# Tuning a nanobody against ferrous iron transport protein A

The target is ferrous iron transport protein A from Chloroflexota, possibly a single domain of it.

Target sequence: MPHETRRSRLSRESAPQNENPSEQLLPLSELESGQQATFVELRGGWGMKGRITSLGFTPGVSILMIQNYGWGPLIVEVRGTRVALGRHEANRILVQRSPS

Starting nanobody (VHH): QVQLVESGGGLVQAGDSLRLSCAASGRTFSVDDYAWFRQAPGKEREFVAAINKAVDLLYYADSVRGRFTISKDNAKNTVNLRMNSLKSEDTAIYYCAAVRLVRVPGTTKLKPKYYWGQGTQVTVSS

The two are predicted to dock like this:
């Protein structure tokens, strides 16, 4: 019987399931076509921070995945503009999936 | 639906160029992307190049970037792959694909639906 207990914070009390997938971070490259997420942070890659920020990826911005086939580029919508990303860039962009 | 017919394959020597063509017909207005894939003997089918409806959204696999060029001729409704500096590693059956995003019922997810051509053989001898 699992009894693993965590001292979790109630940082998002508007969400009904605080410990469920809506709180999980995932790479943008794993967001499926049609799904929406919020930008959290860029991991690693000093050299691409300026590019990613200039494309509109700032903390809290909403991202809609337009096209992710699992191959080829990803196309996302950020701030009303469609942006093409390489998979390497998208692997470093952490997002929080929106419910629904 | 969408029908695709590839042509232009053949036997060439390393360093040669070759141009593949993919004629698309049927309900082409619903296609989101066209792509080329290839499959070498004993290997899985792999992505080569893609062109989105907007021609400024081109993408290439790392193994072919700088050597291959994808383009679309809207008047002829063809998708072309110009292959330069061919290597023996490029030997494969080349497939044209049309890709349409389709909603998964009862969700907000979209899944790709593929329409494939019959393939055209490219053989690069050293």
């Amino acid at each position: 019987m699992p009894h693993e207990t965590r001292r979790s914070r109630l940082s998002r009390e508007s969400a009904p399931q605080n410990e469920n997938p809506s709180e999980q971070l995932l790479p943008l490259s794993e967001l499926e076509s049609g799904q929406q997420a919020t930008f959290v942070e860029l991991r690693g890659g000093w050299g691409m921070k300026g590019r990613i920020t200039s494309l509109g990826f700032t903390p809290g911005v909403s991202i809609l995945m337009i096209q992710n086939y699992g191959w080829g580029p990803l196309i996302v919508e950020v701030r009303g503009t469609r942006v093409a990303l390489g998979r390497h860039e998208a692997n470093r962009i952490l997002v929080q999936r929106s419910p629904s | 639906q969408v029908q695709l017919v590839e042509s232009g394959g053949g036997l060439v020597q390393a360093g040669d160029s070759l141009r593949l063509s993919c004629a698309a017909s049927g309900r082409t207005f619903s296609v989101d992307d066209y792509a080329w894939f290839r499959q070498a003997p004993g290997k899985e089918r792999e992505f080569v190049a893609a062109i989105n409806k907007a021609v400024d959204l081109l993408y290439y696999a790392d193994s072919v970037r700088g050597r291959f060029t994808i383009s679309k001729d809207n008047a002829k409704n063809t998708v072309n792959l110009r292959m330069n500096s061919l290597k023996s590693e490029d030997t494969a059956i080349y497939y044209c694909a049309a890709v349409r995003l389709v909603r998964v019922p009862g969700t907000t997810k979209l899944k790709p639906k593929y329409y494939w051509g019959q393939g055209t053989q490219v053989t690069v001898s050293s």

The site spans two stretches of the target. One holds loop residues E32 and S33 and strand residues G34 and Q35. The other runs from Q67, on a strand, into a loop bearing Y69, W71, G72 and P73. Numbering is sequential along each chain, with no antibody scheme.

All structures and binding effects here are computed, and none has been measured. Each step makes one mutation in the working design, the best nanobody so far, and is compared with it.

## Step 1: N52Q

Binder N52, in CDR2, hydrogen-bonds to target Q67. Does lengthening it to glutamine impair binding?

No, predicted binding is left intact, and the working design stays as it is. Q52 gives up the hydrogen bond and rests against target P73 and I75, while binder V99, L101 and Y114 each lose some packing. The gains and losses may cancel.

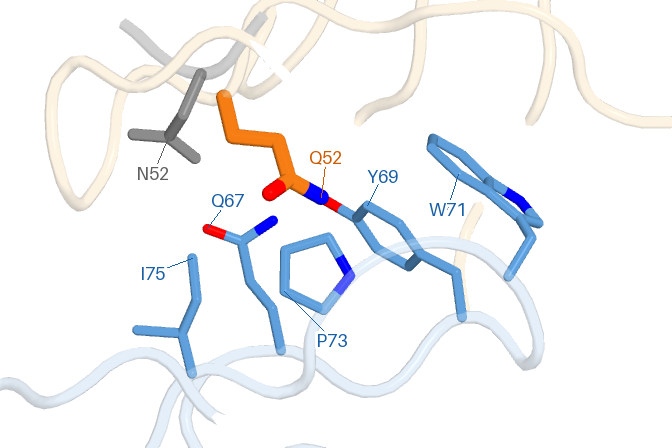
N52Q, with the old side chain in gray, the new one in orange, and target residues including Q67, P73 and I75 in blue. The close-ups each come from a single predicted structure, whose polar contacts are dashed; a bond that most other predictions lack is treated as absent in the text.

## Step 2: T108N

Binder T108, in CDR3, only grazes target S33, G34 and S100. Does the T108N version bind better than the working design?

No, predicted binding is on a par, so threonine stays. N108 brushes target S33, G34 and Q35 just as lightly, suggesting that this position contributes little.

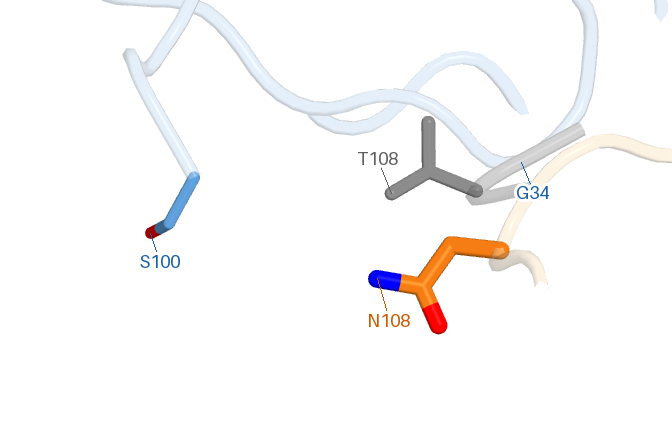
T108N beside target G34 and S100.

## Step 3: L101F

Binder L101, in CDR3, lies against target Q67 and Y69. Does the L101F variant gain or lose affinity?

It loses a great deal of predicted affinity and is dropped. No reliable binding pose emerges, so there are no new contacts to read. A rigid ring may not fit the space that leucine fills.

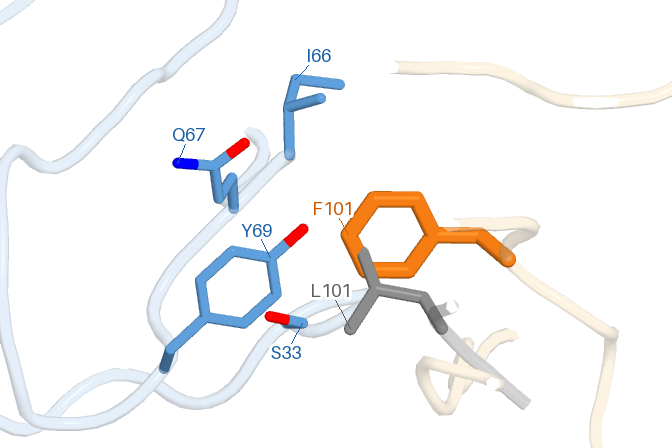
L101F with target S33, I66, Q67 and Y69.

## Step 4: V99I

Binder V99, in CDR3, nestles against target Y69 and W71. What does V99I do to affinity?

It raises predicted affinity, and V99I joins the working design. I99 touches the same rings, and its extra carbon plausibly fills the space beside them better. Elsewhere, binder Y59 gains a hydrogen bond to target Q67, which may also help, while binder A35 loses touch with target W71.

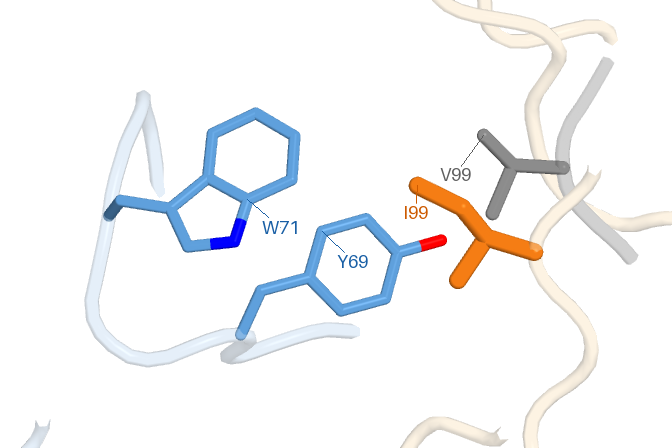
V99I beside target Y69 and W71.

## Step 5: Y114L

Binder Y114, in CDR3, hydrogen-bonds to target W71 and, in the starting design, also packs against it. Where does Y114L land relative to the working design?

It lands below it in predicted binding, with no dependable pose, so tyrosine stays. Leucine is hydrophobic but has neither a flat ring nor a hydroxyl, and either could matter beside a tryptophan.

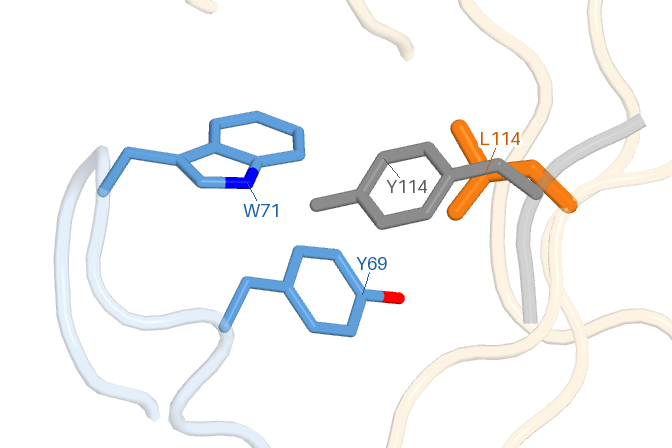
Y114L near target Y69 and W71.

## Step 6: D33M

Binder D33, in CDR1, sits against target Y69 and hydrogen-bonds to it. What does D33M do to binding?

It greatly weakens predicted binding and is discarded. The pose becomes uncertain. Methionine is longer and a poor hydrogen-bond partner, so it probably cannot replace a short polar group next to the tyrosine.

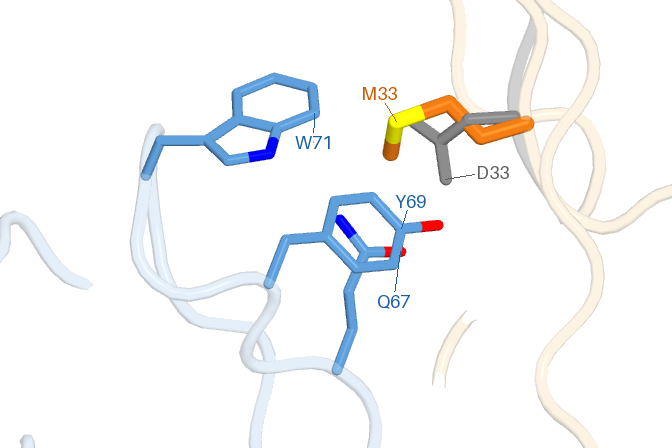
D33M laid onto the earlier design's pose, with target Q67, Y69 and W71.

## Step 7: L110I

Binder L110, in CDR3, forms a backbone-to-backbone hydrogen bond with target S33 and leans on target S33 and G34. Does L110I impair binding?

Yes, predicted binding is impaired, no trustworthy pose is found, and leucine stays. Isoleucine branches closer to the main chain, which might hinder the approach of the two backbones.

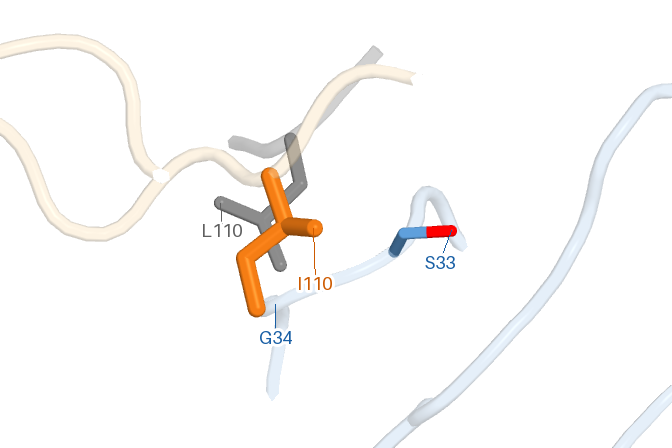
L110I beside target S33 and G34.

## Step 8: Y114R

Binder Y114 still makes its hydrogen bond to target W71. Does arginine here improve on the working design?

No, predicted binding declines sharply, and the mutation is set aside. The variant cannot be placed on the target with confidence. Arginine is polar but also flexible and charged. Taken with Y114L, this suggests that tyrosine's combination of ring and hydroxyl suits the position.

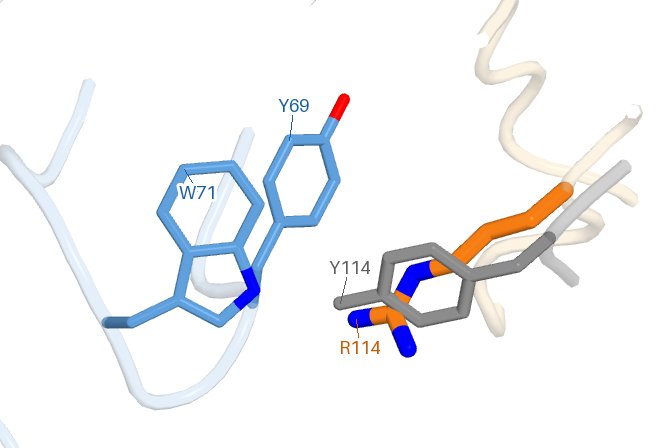
Y114R near target Y69 and W71.

## Step 9: D33Y

Binder D33, the hydrogen-bond partner of target Y69, now becomes a tyrosine itself. Does the variant gain or lose affinity?

It loses heavily in predicted affinity, lacks a credible pose and is dropped. Tyrosine can hydrogen-bond, but its hydroxyl sits at the far end of a bulky ring, probably too much for this space.

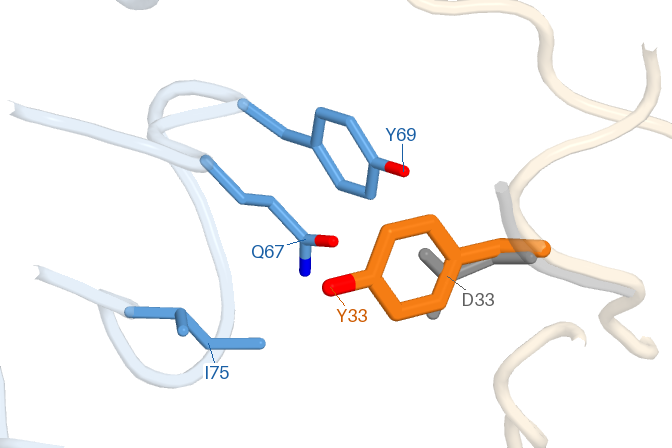
D33Y laid onto the earlier design's pose, with target Q67, Y69 and I75.

## Step 10: L110N

Binder L110 lies along target S33 and G34, with its backbone bonded to that of S33. What does polar asparagine here do to affinity?

Predicted affinity holds steady, and the working design keeps leucine. N110 retains the backbone bond and the packing on target S33, though not on G34. Hydrophobicity thus seems less important than shape: leucine and asparagine both branch one carbon farther out than isoleucine.

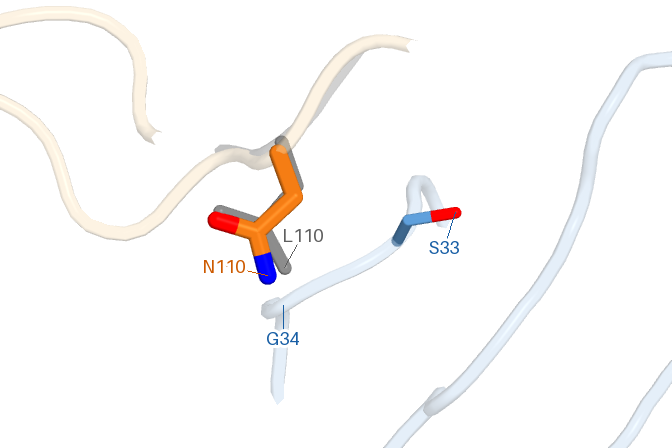
L110N beside target S33 and G34.

## Step 11: Y59E

Binder Y59, in CDR2, hydrogen-bonds to target Q67 and covers target W71 and P73. Where does Y59E land relative to the working design?

It falls far below it in predicted binding, so tyrosine stays. No convincing pose remains. Glutamate removes a broad ring and brings a charge to a largely nonpolar patch, and both changes are likely to be costly.

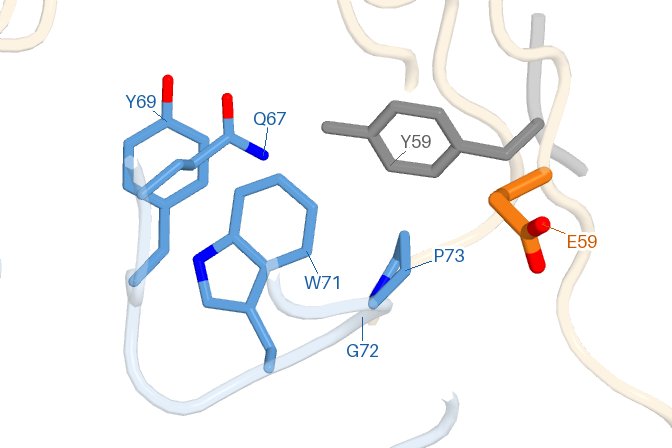
Y59E with target Q67, Y69, W71, G72 and P73.

## Step 12: D33N

Binder D33 both touches and hydrogen-bonds to target Y69. What does asparagine, its uncharged counterpart, do to binding?

It weakens predicted binding and is not kept. Yet N33 preserves the contacts with target Y69 and adds a hydrogen bond to target Q67, while binder F47 picks up packing on target G72. The contacts do not explain the decline.

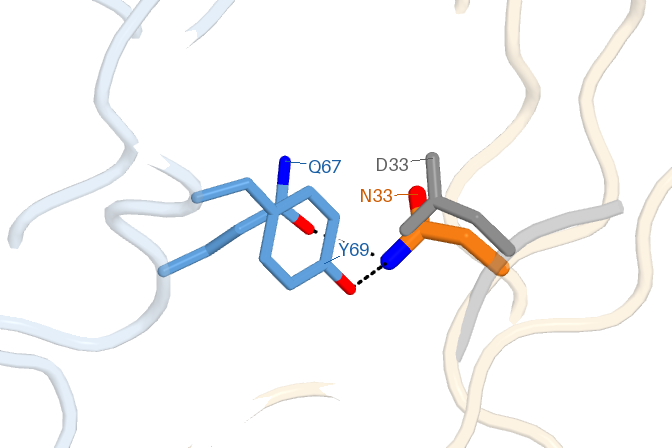
D33N beside target Q67 and Y69.

## Step 13: L101F

With V99I in place, binder L101 rests on target S33 and Y69. Does L101F impair binding in this setting?

Yes, predicted binding is severely impaired, again without a reliable pose, and leucine stays. The repeat supports the idea that this spot cannot accommodate phenylalanine's ring.

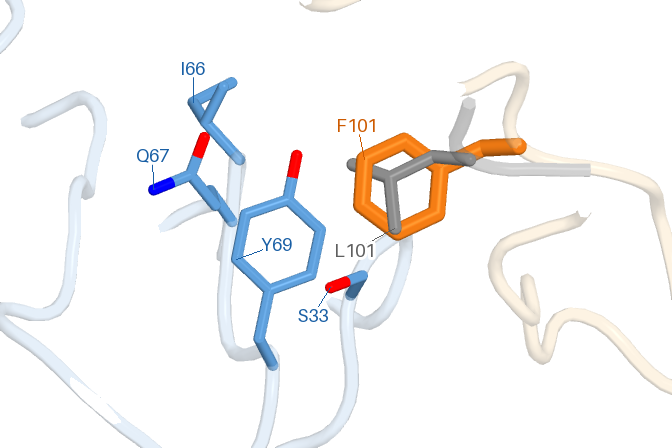
L101F among target S33, I66, Q67 and Y69.

## Step 14: D33P

Binder D33 still holds its hydrogen bond to target Y69. Does the proline version bind better than the working design?

No, predicted binding drops steeply, the pose is unresolved, and the mutation is discarded. Proline is compact, but its side chain cannot hydrogen-bond and it may distort CDR1. Small size alone seems insufficient.

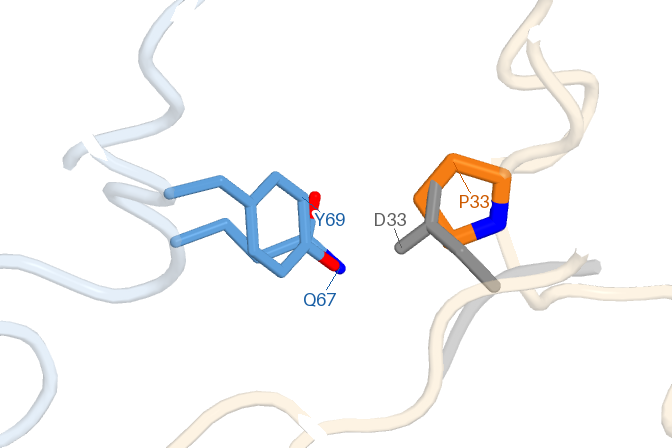
D33P near target Q67 and Y69.

## Step 15: N52F

Binder N52 now hydrogen-bonds to target Q67 and touches target I75. Does the N52F variant gain or lose affinity?

It gains a great deal of predicted affinity, and N52F enters the working design. F52 packs against target Q67, Y69, W71, P73 and I75, and binder A54 also reaches I75. Binder positions 52 and 59 both lose their hydrogen bonds to target Q67. Filling this mostly hydrophobic pocket with a ring appears to be worth more than those bonds.

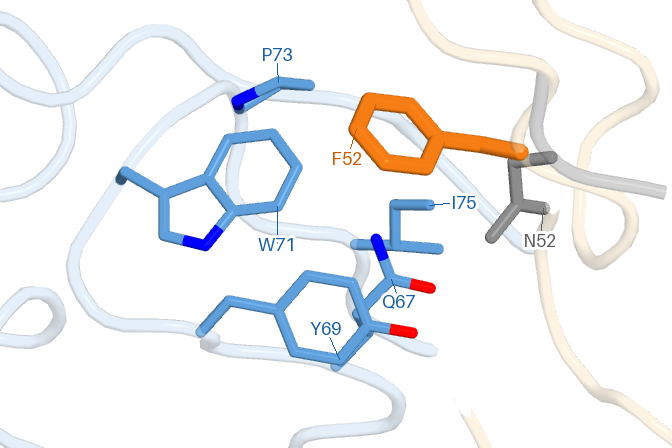
N52F among target Q67, Y69, W71, P73 and I75.

## Step 16: F52W

Binder F52 sits among target Q67, Y69, W71, P73 and I75. What does the larger tryptophan do to affinity?

It lowers predicted affinity, so phenylalanine stays. W52 keeps target W71, P73 and I75 and adds G72, but loses Q67 and Y69. Binder A54 also comes away from target I75. The double ring is probably too large to seat in the same way.

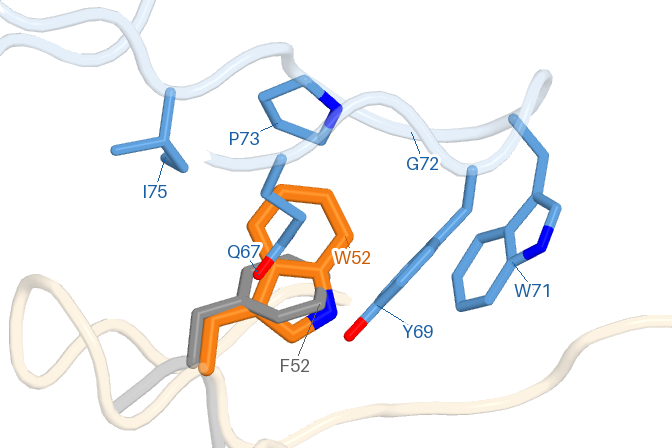
F52W with target Q67, Y69, W71, G72, P73 and I75.

## Step 17: D33T

With F52 in place, binder D33 continues to touch and hydrogen-bond to target Y69. Where does D33T land relative to the working design?

It lands above it in predicted binding, and D33T is carried forward. T33 keeps the contacts with target Y69 and adds a hydrogen bond to target Q67. Binder A54 gains a backbone hydrogen bond to target R82 and binder L101 regains target Q67, while binder I99 loses target W71.

A short, hydroxyl-bearing side chain seems to fit well. However, N33 bonded to the same partners and fared worse, so the added bond cannot be the whole explanation. Threonine's shape may matter, as may F52, which was absent when asparagine was tried.

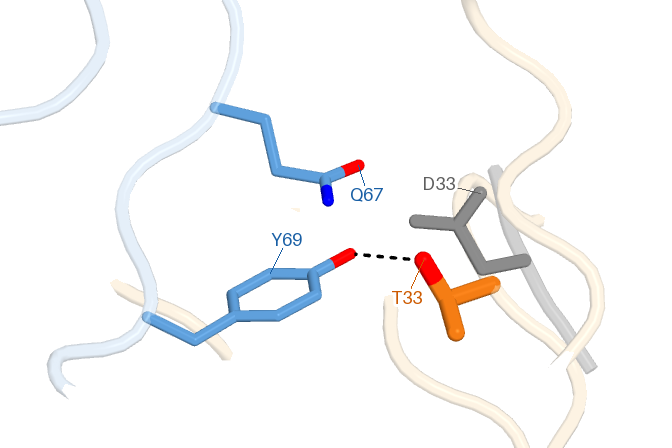
D33T beside target Q67 and Y69.

## Step 18: T108A

Binder T108 skims target S33, G34, Q35 and S100. What does trimming it to alanine do to binding?

Predicted binding shows no notable change, and threonine stays. A108 still makes faint contact with target S33, G34 and Q35. Like T108N, this points to a tolerant position at the rim of the interface.

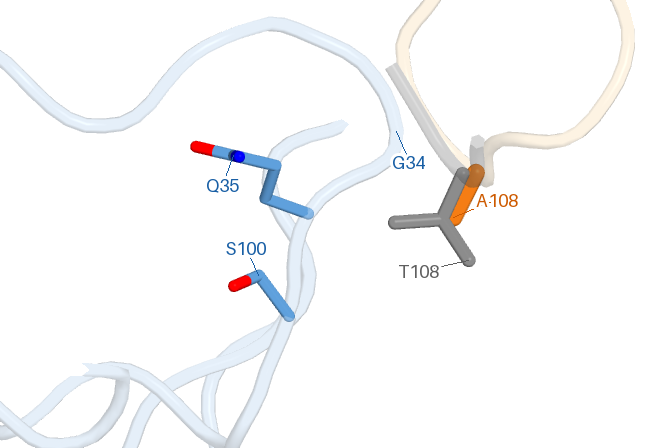
T108A near target G34, Q35 and S100.

## What this target wants from a binder

The best design carries D33T, N52F and V99I. It is predicted to bind far better than the starting nanobody, with a confidently modelled interface.

Final sequence: QVQLVESGGGLVQAGDSLRLSCAASGRTFSVDTYAWFRQAPGKEREFVAAIFKAVDLLYYADSVRGRFTISKDNAKNTVNLRMNSLKSEDTAIYYCAAIRLVRVPGTTKLKPKYYWGQGTQVTVSS

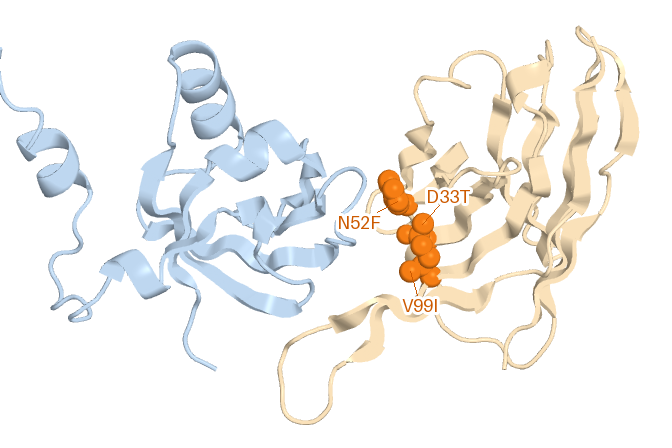
The whole final complex, with the target in pale blue, the binder in pale orange, and the side chains that differ from the start as orange spheres.

The predictions favor well-fitted hydrophobic packing around target Y69, W71, P73 and I75. At binder position 52, phenylalanine does best, ahead of the amides and the larger tryptophan. Isoleucine is preferred to valine at binder position 99, and leucine to phenylalanine at 101. Binder Y59 and Y114 are best kept as tyrosines, since glutamate at 59 and leucine or arginine at 114 all reduce predicted binding. Framework residues F37 and F47 of the binder also press on target W71, though neither was varied.

At binder position 33, the predictions favor a short polar side chain that hydrogen-bonds to target Y69, with threonine the best tried. Methionine, tyrosine and proline are to be avoided there, and even asparagine falls short of aspartate.

Along the target's other stretch, binder position 110 pairs its backbone with target S33 and accepts leucine or asparagine, but fares worse with isoleucine. Binder K109 and K111 form salt bridges with target E32 in the final model, although their importance is untested. Binder position 108 tolerates both replacements tried, with no predicted gain from either.